# Fitting an antibody to a Glassbacteria protein

The target is a polymerase nucleotidyl transferase domain-containing protein from Candidatus Glassbacteria, possibly just one domain of it. The site is mostly helical, with loop residues from both ends of the chain.

Target sequence: MDNRIKRVLAELKVKLTQQYGARLQGVYLFGSYARNEADEESDVDILVVLDRVESYSEAINRSSEAISEISLKYGLTISRVFSTDKQWREDPTLFFLNVREEAIPV

The binder is an antibody Fv, with heavy (HC) and light (LC) chains each numbered sequentially.

Starting design: VH: EVKLEESGGGLVQPGGSMKLSCVASGFTLKEYGANWVRQSPEKGLDWVAEILSFNDEAVTHYAESVKGRFTISRDDSKNSVYLQMNNLRPEDTGIYYCTPGYYYFDYWGQGTLVTVSA VL: DVVMTQTPLSLPVSLGDQASISCRSSQSLLNSNGYNFLHWFLQKPGQSPKLLIYKASNRASGVPERFSGSGSGTDFTLKISRVEAEDLGVYFCSQDMYEHTTFGGGTKLEIK

Backbone model:
């Protein structure tokens, strides 16, 4: 994986840690960047694992400043998905099965 | 209480080496990262280096003026960050501050003075 | 690199005066969400810099209401409504919107 993308994700994780504090259980890269198949138009896909997700729209809104800052700073599109730790570990849907197989911890 | 304490500065000749240390408390350097920022009368405040984490590995970035000569590192067990400075030049003279890696630089240590002079 | 230009370099005042410090950036600091990534610091004599204002207009914790920041894009202003002795020192602006954080050259607030 490109060192530039590692820096981008490391900086993003710091900002997400600031926004969510102890609620943040993990950040994972998935999708084309994780498979080393990305091109210039590919989104950077991340899974943000929280202790709980009581409102998906609140989770989105709380991270928007951090996502926008990094997206603008590095000229990248960042797509985010939220889940609980239980979903991350145990959810049997095709999405989570695929993400668990390819995800790279950030 | 967030606190950062720098040490290791002193007088060194051009071409010499020096290692700075910074000990943090009140937050985890591994989670939040760290920066070195320096200050001189001639150049003012000048960002030097950052260290962050990706998958428990250090991710580092340097100002162009120090790239190849300076190395930032950390010891997670001591919650400390270091700056190894090699091939020092007179323009590296200044007070070196350690700051957390999150934006705004809202906490600074007291600084440690590095003087590079013949 | 984004160049940050502060004026004036030195600002002599009497206690109780209003003070105004300008910071100009070579590139816009306004992001698509409407935030300006411009910050102000005060360095008192013998001390390290301390955050005063973040994102152009937000006072950091413990900063008195006599400090206010304004501006957008490339032009920013820090105002002190009534200068007190504890406000003396050097004021710096900074930007962290682009890859390389850069700082202004500083404005020294001092007694006439």
């Amino acid at each position: 994986m490109d060192n530039r993308i590692k820096r981008v994700l490391a900086e993003l994780k710091v900002k997400l840690t600031q926004q969510y504090g102890a609620r943040l259980q993990g950040v994972y890269l998935f999708g084309s960047y994780a498979r080393n198949e990305a091109d210039e138009e590919s989104d950077v896909d991340i899974l943000v694992v929280l202790d709980r997700v009581e409102s998906y729209s609140e989770a989105i809104n709380r991270s928007s400043e951090a996502i926008s800052e990094i997206s603008l700073k590095y000229g990248l599109t960042i797509s985010r998905v939220f889940s609980t730790d239980k979903q991350w570990r145990e959810d049997p849907t095709l999405f989570f099965l695929n993400v668990r197989e390819e995800a790279i911890p950030v | 209480e967030v606190k950062l304490e720098e040490s290791g500065g002193g007088l060194v000749q051009p071409g010499g080496s020096m290692k700075l240390s910074c000990v943090a408390s009140g937050f985890t350097l591994k989670e939040y990262g760290a920066n070195w920022v320096r200050q001189s009368p001639e150049k003012g405040l000048d960002w030097v280096a950052e260290i962050l984490s990706f998958n428990d590995e250090a991710v580092t970035h340097y100002a162009e003026s120090v790239k190849g000569r300076f190395t930032i590192s950390r010891d997670d067990s001591k919650n400390s960050v270091y700056l190894q400075m090699n091939n020092l030049r007179p323009e590296d003279t200044g007070i070196y501050y350690c700051t957390p890696g999150y934006y705004y630089f809202d906490y600074w240590g007291q600084g440690t003075l590095v003087t590079v002079s013949a | 690199d984004v160049v940050m230009t502060q004026t004036p370099l030195s600002l002599p005042v009497s206690l109780g005066d209003q003070a105004s410090i300008s910071c100009r950036s070579s590139q816009s600091l306004l992001n698509s969400n409407g935030y300006n990534f411009l910050h102000w610091f005060l360095q008192k004599p013998g001390q390290s810099p301390k955050l005063l204002i973040y994102k152009a207009s937000n006072r950091a914790s413990g900063v008195p209401e006599r400090f206010s920041g304004s501006g957008s894009g490339t032009d920013f202003t820090l105002k002190i409504s009534r200068v007190e002795a504890e406000d003396l020192g050097v004021y710096f602006c900074s930007q962290d919107m682009y890859e390389h954080t850069t700082f202004g050259g500083g404005t020294k607030l001092e007694i006439k």

All structures here are computer models, and the effects on binding are predicted from them, not measured. Each design is compared with the running best, initially the starting antibody, and only improvements carry forward.

## 1. LC Y98R

Q: LC Tyr98, in CDR-L3, grazes target Lys73. Does Y98R raise, lower or preserve binding?

A: It lowers predicted binding. Arginine finds no lasting contact with the target, and its positive charge may be unwelcome beside the lysine.

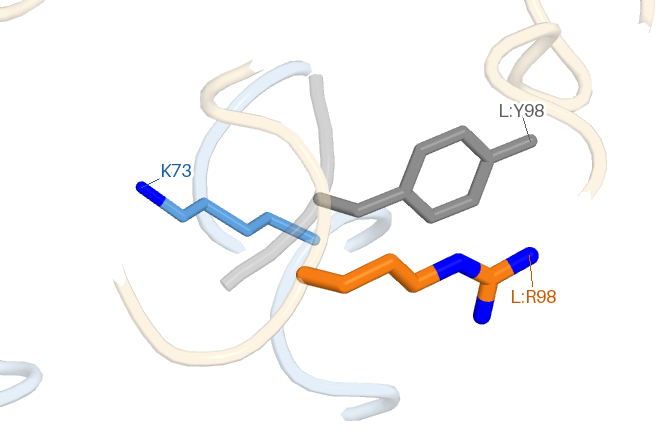
LC Y98R near target Lys73, with the old side chain gray, the new one orange and the target blue. Here and below, any dashes link polar atoms that lie close in one sampled model; a bond that most other predictions lack is treated as absent in the text.

## 2. HC Y32M

Q: HC Tyr32, in CDR-H1, rests against target Thr17. What is the effect of Y32M?

A: Neutral: modelled binding is about the same, so tyrosine stays. Methionine lies against target Gln18 instead, apparently trading one contact for a comparable one.

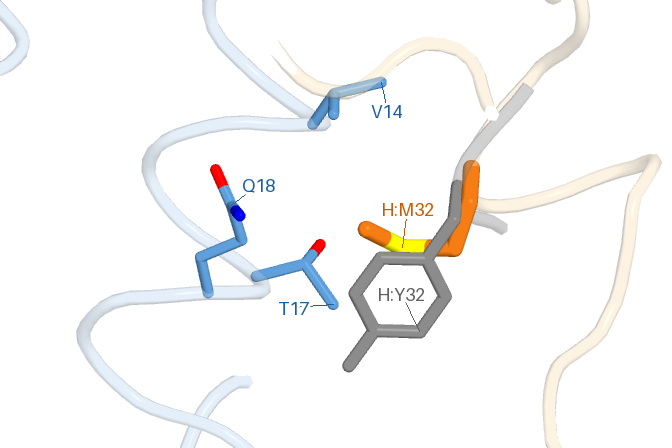
HC Y32M with target Val14, Thr17 and Gln18.

## 3. HC F54V

Q: HC Phe54, in CDR-H2, nestles among target Met1, Lys6, Leu9, Ile104 and Val106. With F54V, is binding tightened or loosened?

A: Greatly loosened, by the look of the model, which cannot place the antibody reliably. Valine is probably too short to fill this largely hydrophobic patch where the target's two ends meet.

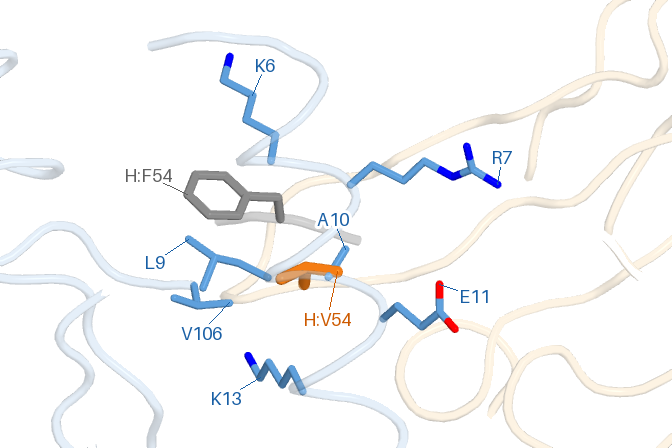
HC F54V laid onto the earlier pose, with target residues including Lys6, Leu9 and Val106.

## 4. HC V59R

Q: HC Val59, in CDR-H2, sits against target Lys6 and Arg7. Does V59R raise, lower or preserve binding?

A: It sharply lowers predicted binding, and no dependable arrangement of the complex emerges. Valine can lie along the hydrocarbon stems of these basic residues, whereas arginine likely brings crowding and charge repulsion.

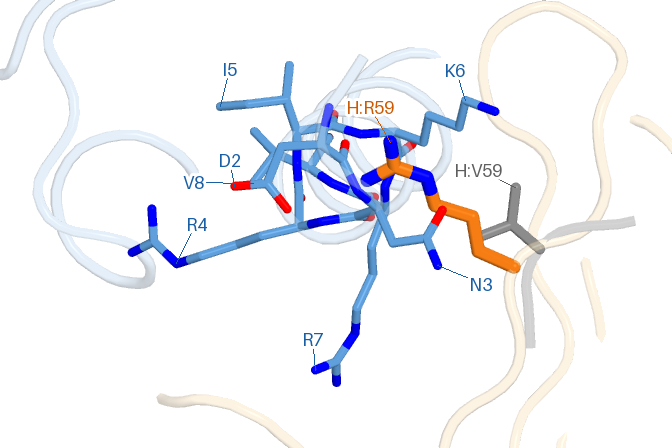
HC V59R laid onto the earlier pose, with target residues including Arg4, Lys6 and Arg7.

## 5. HC S53G

Q: HC Ser53, in CDR-H2, only brushes target Ala10. Does S53G tighten or loosen binding?

A: It is predicted to loosen it greatly, leaving the antibody's placement uncertain. So faint a contact does not explain the loss. Glycine may make the loop too flexible to position neighbouring HC Phe54.

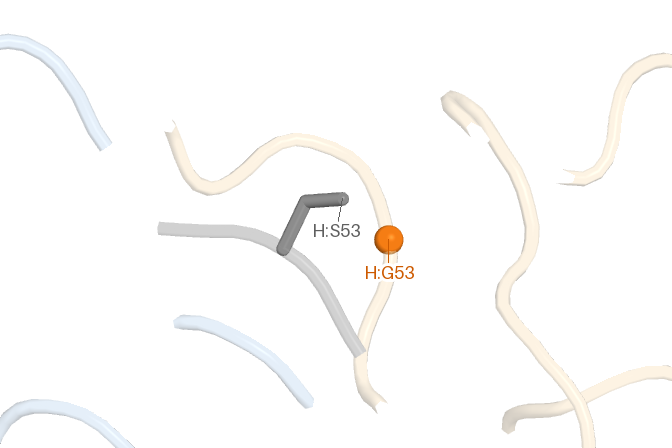
HC S53G laid onto the earlier pose, with no target residue close enough to draw.

## 6. HC Y102I

Q: HC Tyr102, in CDR-H3, leans on target Gln18. With Y102I, is binding tightened or loosened?

A: Tightened, according to the prediction. Isoleucine meets target Val14 instead, and pairing two aliphatic side chains plausibly buries hydrophobic surface better than tyrosine against polar glutamine. This design becomes the running best.

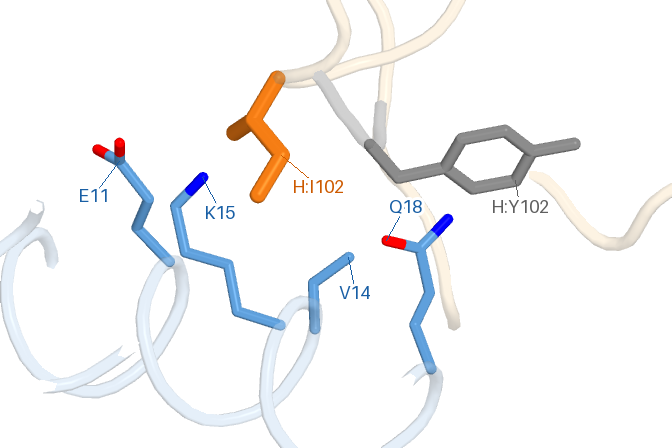
HC Y102I with target Glu11, Val14, Lys15 and Gln18.

## 7. HC F54L

Q: HC Phe54 still contacts target Met1, Lys6, Leu9, Ile104 and Val106. Does F54L raise, lower or preserve binding?

A: It lowers computed binding. Leucine loses target Ile104 while keeping the other contacts. Its hydrophobic side chain seems to suit the patch but to cover less of it than the phenyl ring does.

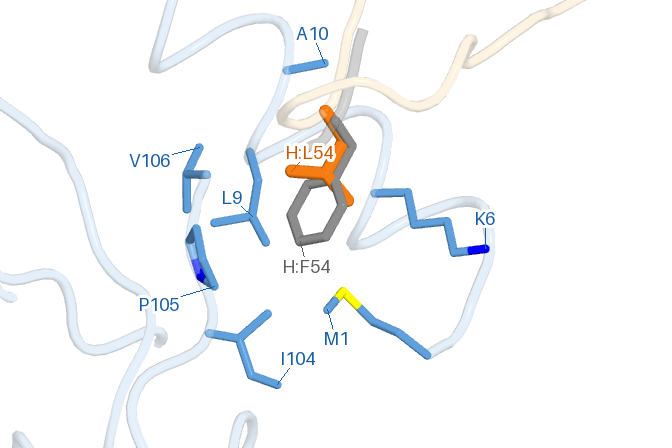
HC F54L with target residues including Met1, Leu9, Ile104 and Val106.

## 8. HC F54H

Q: HC Phe54 occupies that same patch around target Leu9 and Ile104. How would you characterise the effect of F54H?

A: Very unfavourable: predicted binding suffers badly, and the model settles on no trustworthy complex. Histidine is aromatic but smaller and more polar. Taken with valine and leucine, it suggests that both size and hydrophobicity matter here.

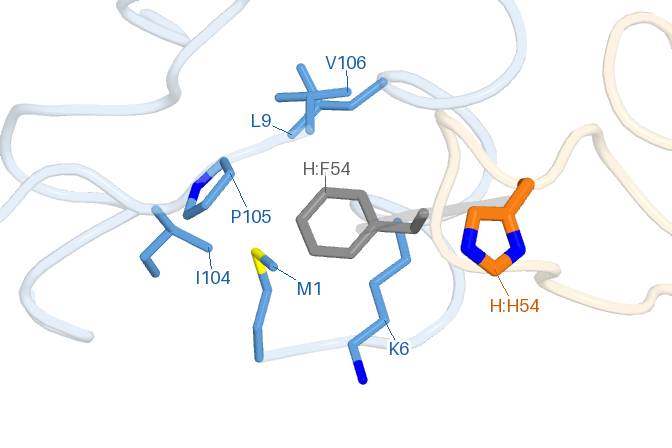
HC F54H laid onto the earlier pose, with target residues including Met1, Leu9 and Ile104.

## 9. HC V59W

Q: HC Val59 lies along target Lys6 and Arg7. With V59W, is binding tightened or loosened?

A: Loosened, in the model. Tryptophan keeps both contacts and adds target Ala10, but HC Leu52 loses target Ala10 and Glu11, and HC Phe54 loses target Ile104. A new contact between HC Tyr32 and target Gln18 does not compensate. The bulky ring probably displaces its neighbours, so size may count against both tryptophan and arginine.

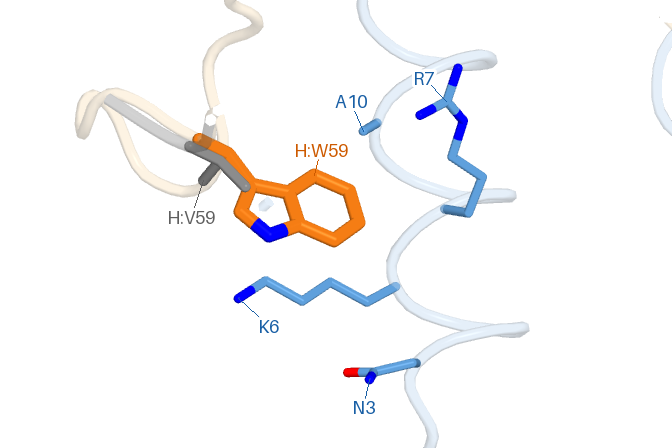
HC V59W with target Asn3, Lys6, Arg7 and Ala10, the old binder laid onto the new pose.

## 10. HC S53T

Q: HC Ser53 makes glancing contact with target Ala10. Does S53T raise, lower or preserve binding?

A: It roughly preserves predicted binding, and serine stays. Threonine touches the alanine just as lightly, while LC Glu99 loses its packing against target Tyr74. Keeping a small hydroxyl side chain may maintain the loop's shape.

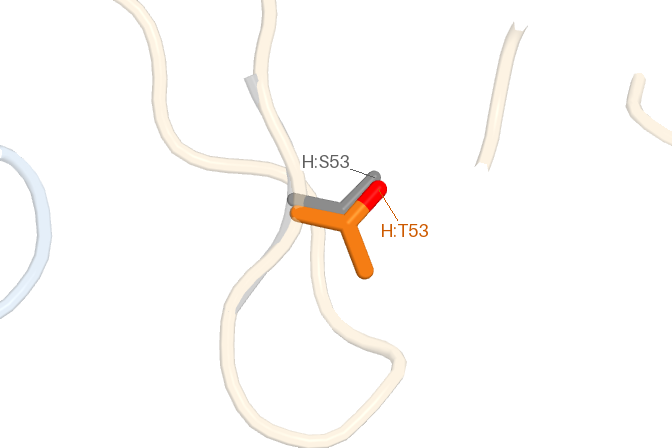
HC S53T, with no target residue near enough to show.

## 11. LC K55I

Q: LC Lys55, in CDR-L2, forms salt bridges with target Glu65 and Glu69. What is the effect of K55I?

A: Strongly unfavourable: computed binding falls steeply, and the antibody can no longer be placed with confidence. Isoleucine cannot form salt bridges, so it likely leaves these glutamates without a nearby countercharge.

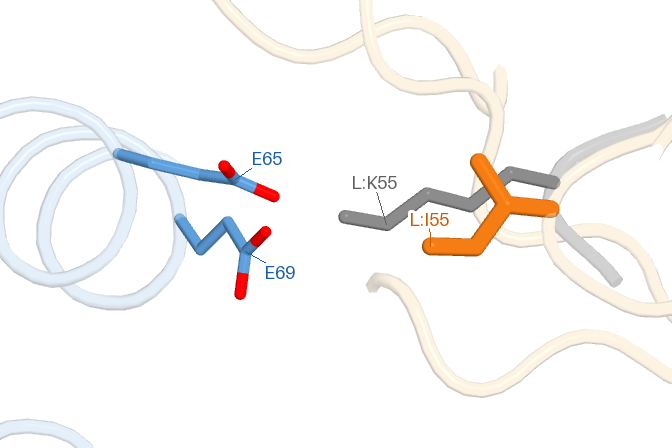
LC K55I laid onto the earlier pose, with target Glu65 and Glu69.

## 12. LC E99M

Q: LC Glu99, in CDR-L3, forms salt bridges with target Arg4 and Arg7 and rests on target Tyr74. Does E99M tighten or loosen binding?

A: It loosens it greatly, going by the prediction. Methionine holds no steady contact with the target. Elsewhere, HC Glu50 gains packing against target Arg7 and HC Leu52 loses target Glu11. Removing the arginines' acidic partner is the likeliest cost.

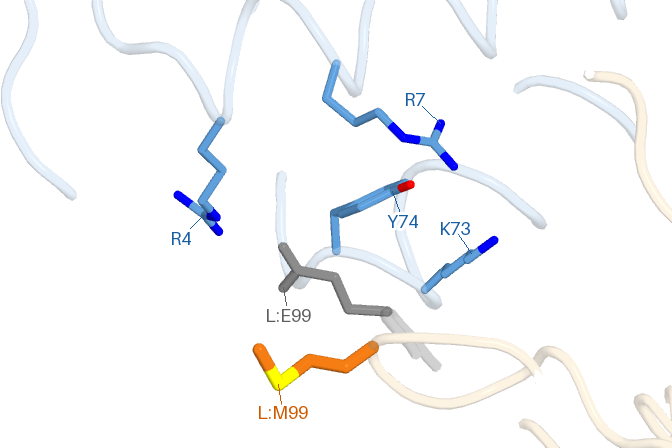
LC E99M with target Arg4, Arg7, Lys73 and Tyr74.

## 13. LC F37L

Q: LC Phe37, in CDR-L1, presses against target Glu69. Does F37L raise, lower or preserve binding?

A: It raises predicted binding. Leucine touches the same glutamate, so the contacts do not explain the gain; a smaller side chain may fit more comfortably beside it. The running best now carries HC Y102I + LC F37L.

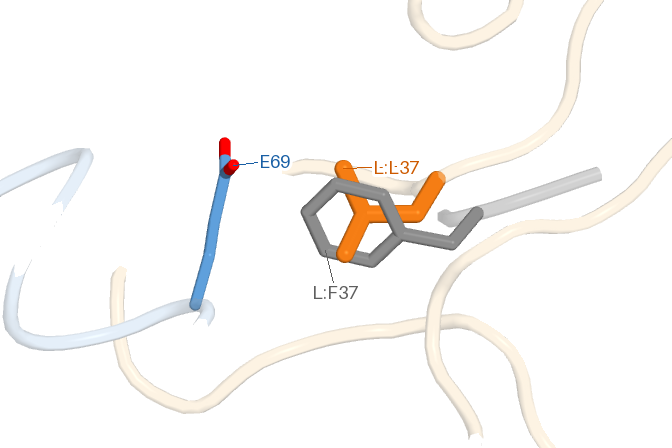
LC F37L with target Glu69.

## 14. HC S53N

Q: HC Ser53 still only skims target Ala10. How would you characterise the effect of S53N?

A: Unfavourable: modelled binding suffers. Asparagine hardly touches the alanine either, but HC Phe54 loses target Ile104, HC Val59 loses target Lys6, and LC Lys55 loses its salt bridge to target Glu69. Gains elsewhere, including a salt bridge from HC Glu50 to target Arg7, do not offset this. Asparagine may distort a loop that serine and threonine both support.

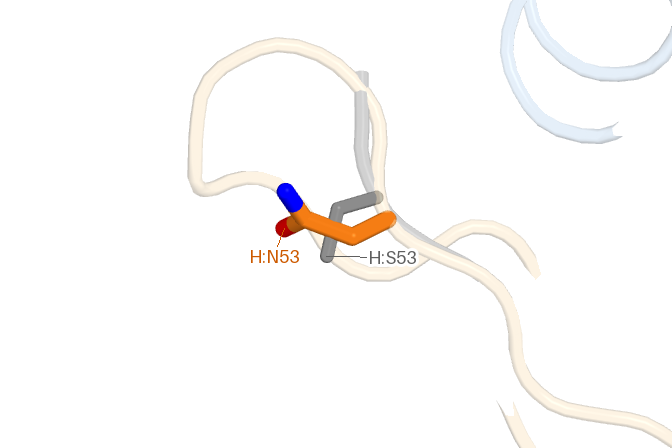
HC S53N, with no target residue close enough to appear.

## 15. LC M97A

Q: LC Met97, in CDR-L3, lies against target Leu72. With M97A, is binding tightened or loosened?

A: Tightened, by the look of the model. Alanine gives up that contact, but its backbone hydrogen-bonds to the backbone of target Lys73. LC Asn31 gains a hydrogen bond to target Ser68, while LC Asn33 settles against that serine and hydrogen-bonds to the backbone of target Ser64. Removing bulk probably lets the LC loops sit closer to the helix. The mutation joins the running best.

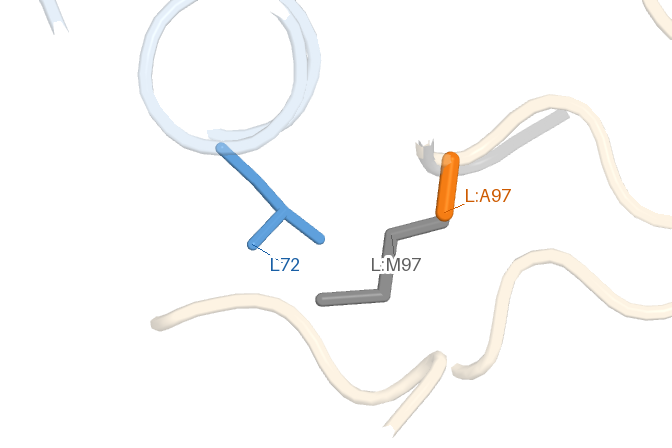
LC M97A with target Leu72.

## The best design

The best design combines HC Y102I + LC F37L + LC M97A. It is predicted to bind far better than the starting antibody, and its interface is modelled with confidence.

Final sequence: VH: EVKLEESGGGLVQPGGSMKLSCVASGFTLKEYGANWVRQSPEKGLDWVAEILSFNDEAVTHYAESVKGRFTISRDDSKNSVYLQMNNLRPEDTGIYYCTPGIYYFDYWGQGTLVTVSA VL: DVVMTQTPLSLPVSLGDQASISCRSSQSLLNSNGYNLLHWFLQKPGQSPKLLIYKASNRASGVPERFSGSGSGTDFTLKISRVEAEDLGVYFCSQDAYEHTTFGGGTKLEIK

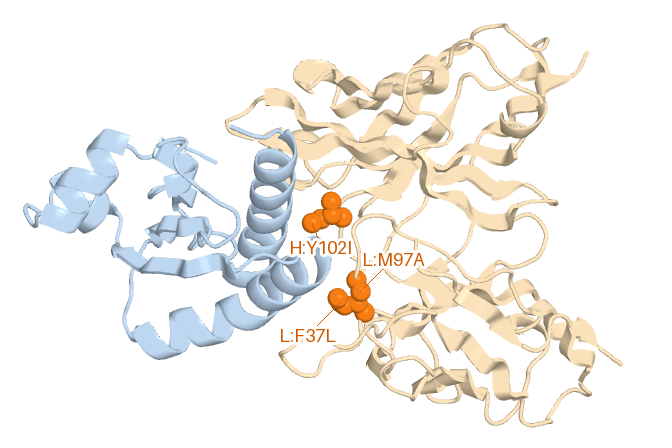
The whole final complex, with the target pale blue, the binder pale orange and the mutated side chains as orange spheres.

## What this target wants

On the HC side, the predictions favour a large hydrophobic ring, Phe54, in the patch where the target's ends meet. They prefer serine or threonine at HC position 53, and compact HC Val59 against target Lys6 and Arg7.

On the LC side, they favour complementary charges: LC Lys55 facing target Glu65 and Glu69, and LC Glu99 facing target Arg4.

Smaller aliphatic side chains improve predicted binding at LC Leu37, LC Ala97 and HC Ile102, although the isoleucine's contact with target Val14 is not evident in the final model. HC position 32 accepts tyrosine or methionine.

The predictions argue against smaller or more polar residues at HC position 54, glycine or asparagine at HC 53, bulk at HC 59, arginine at LC 98, and hydrophobic replacements for the charges at LC 55 and LC 99.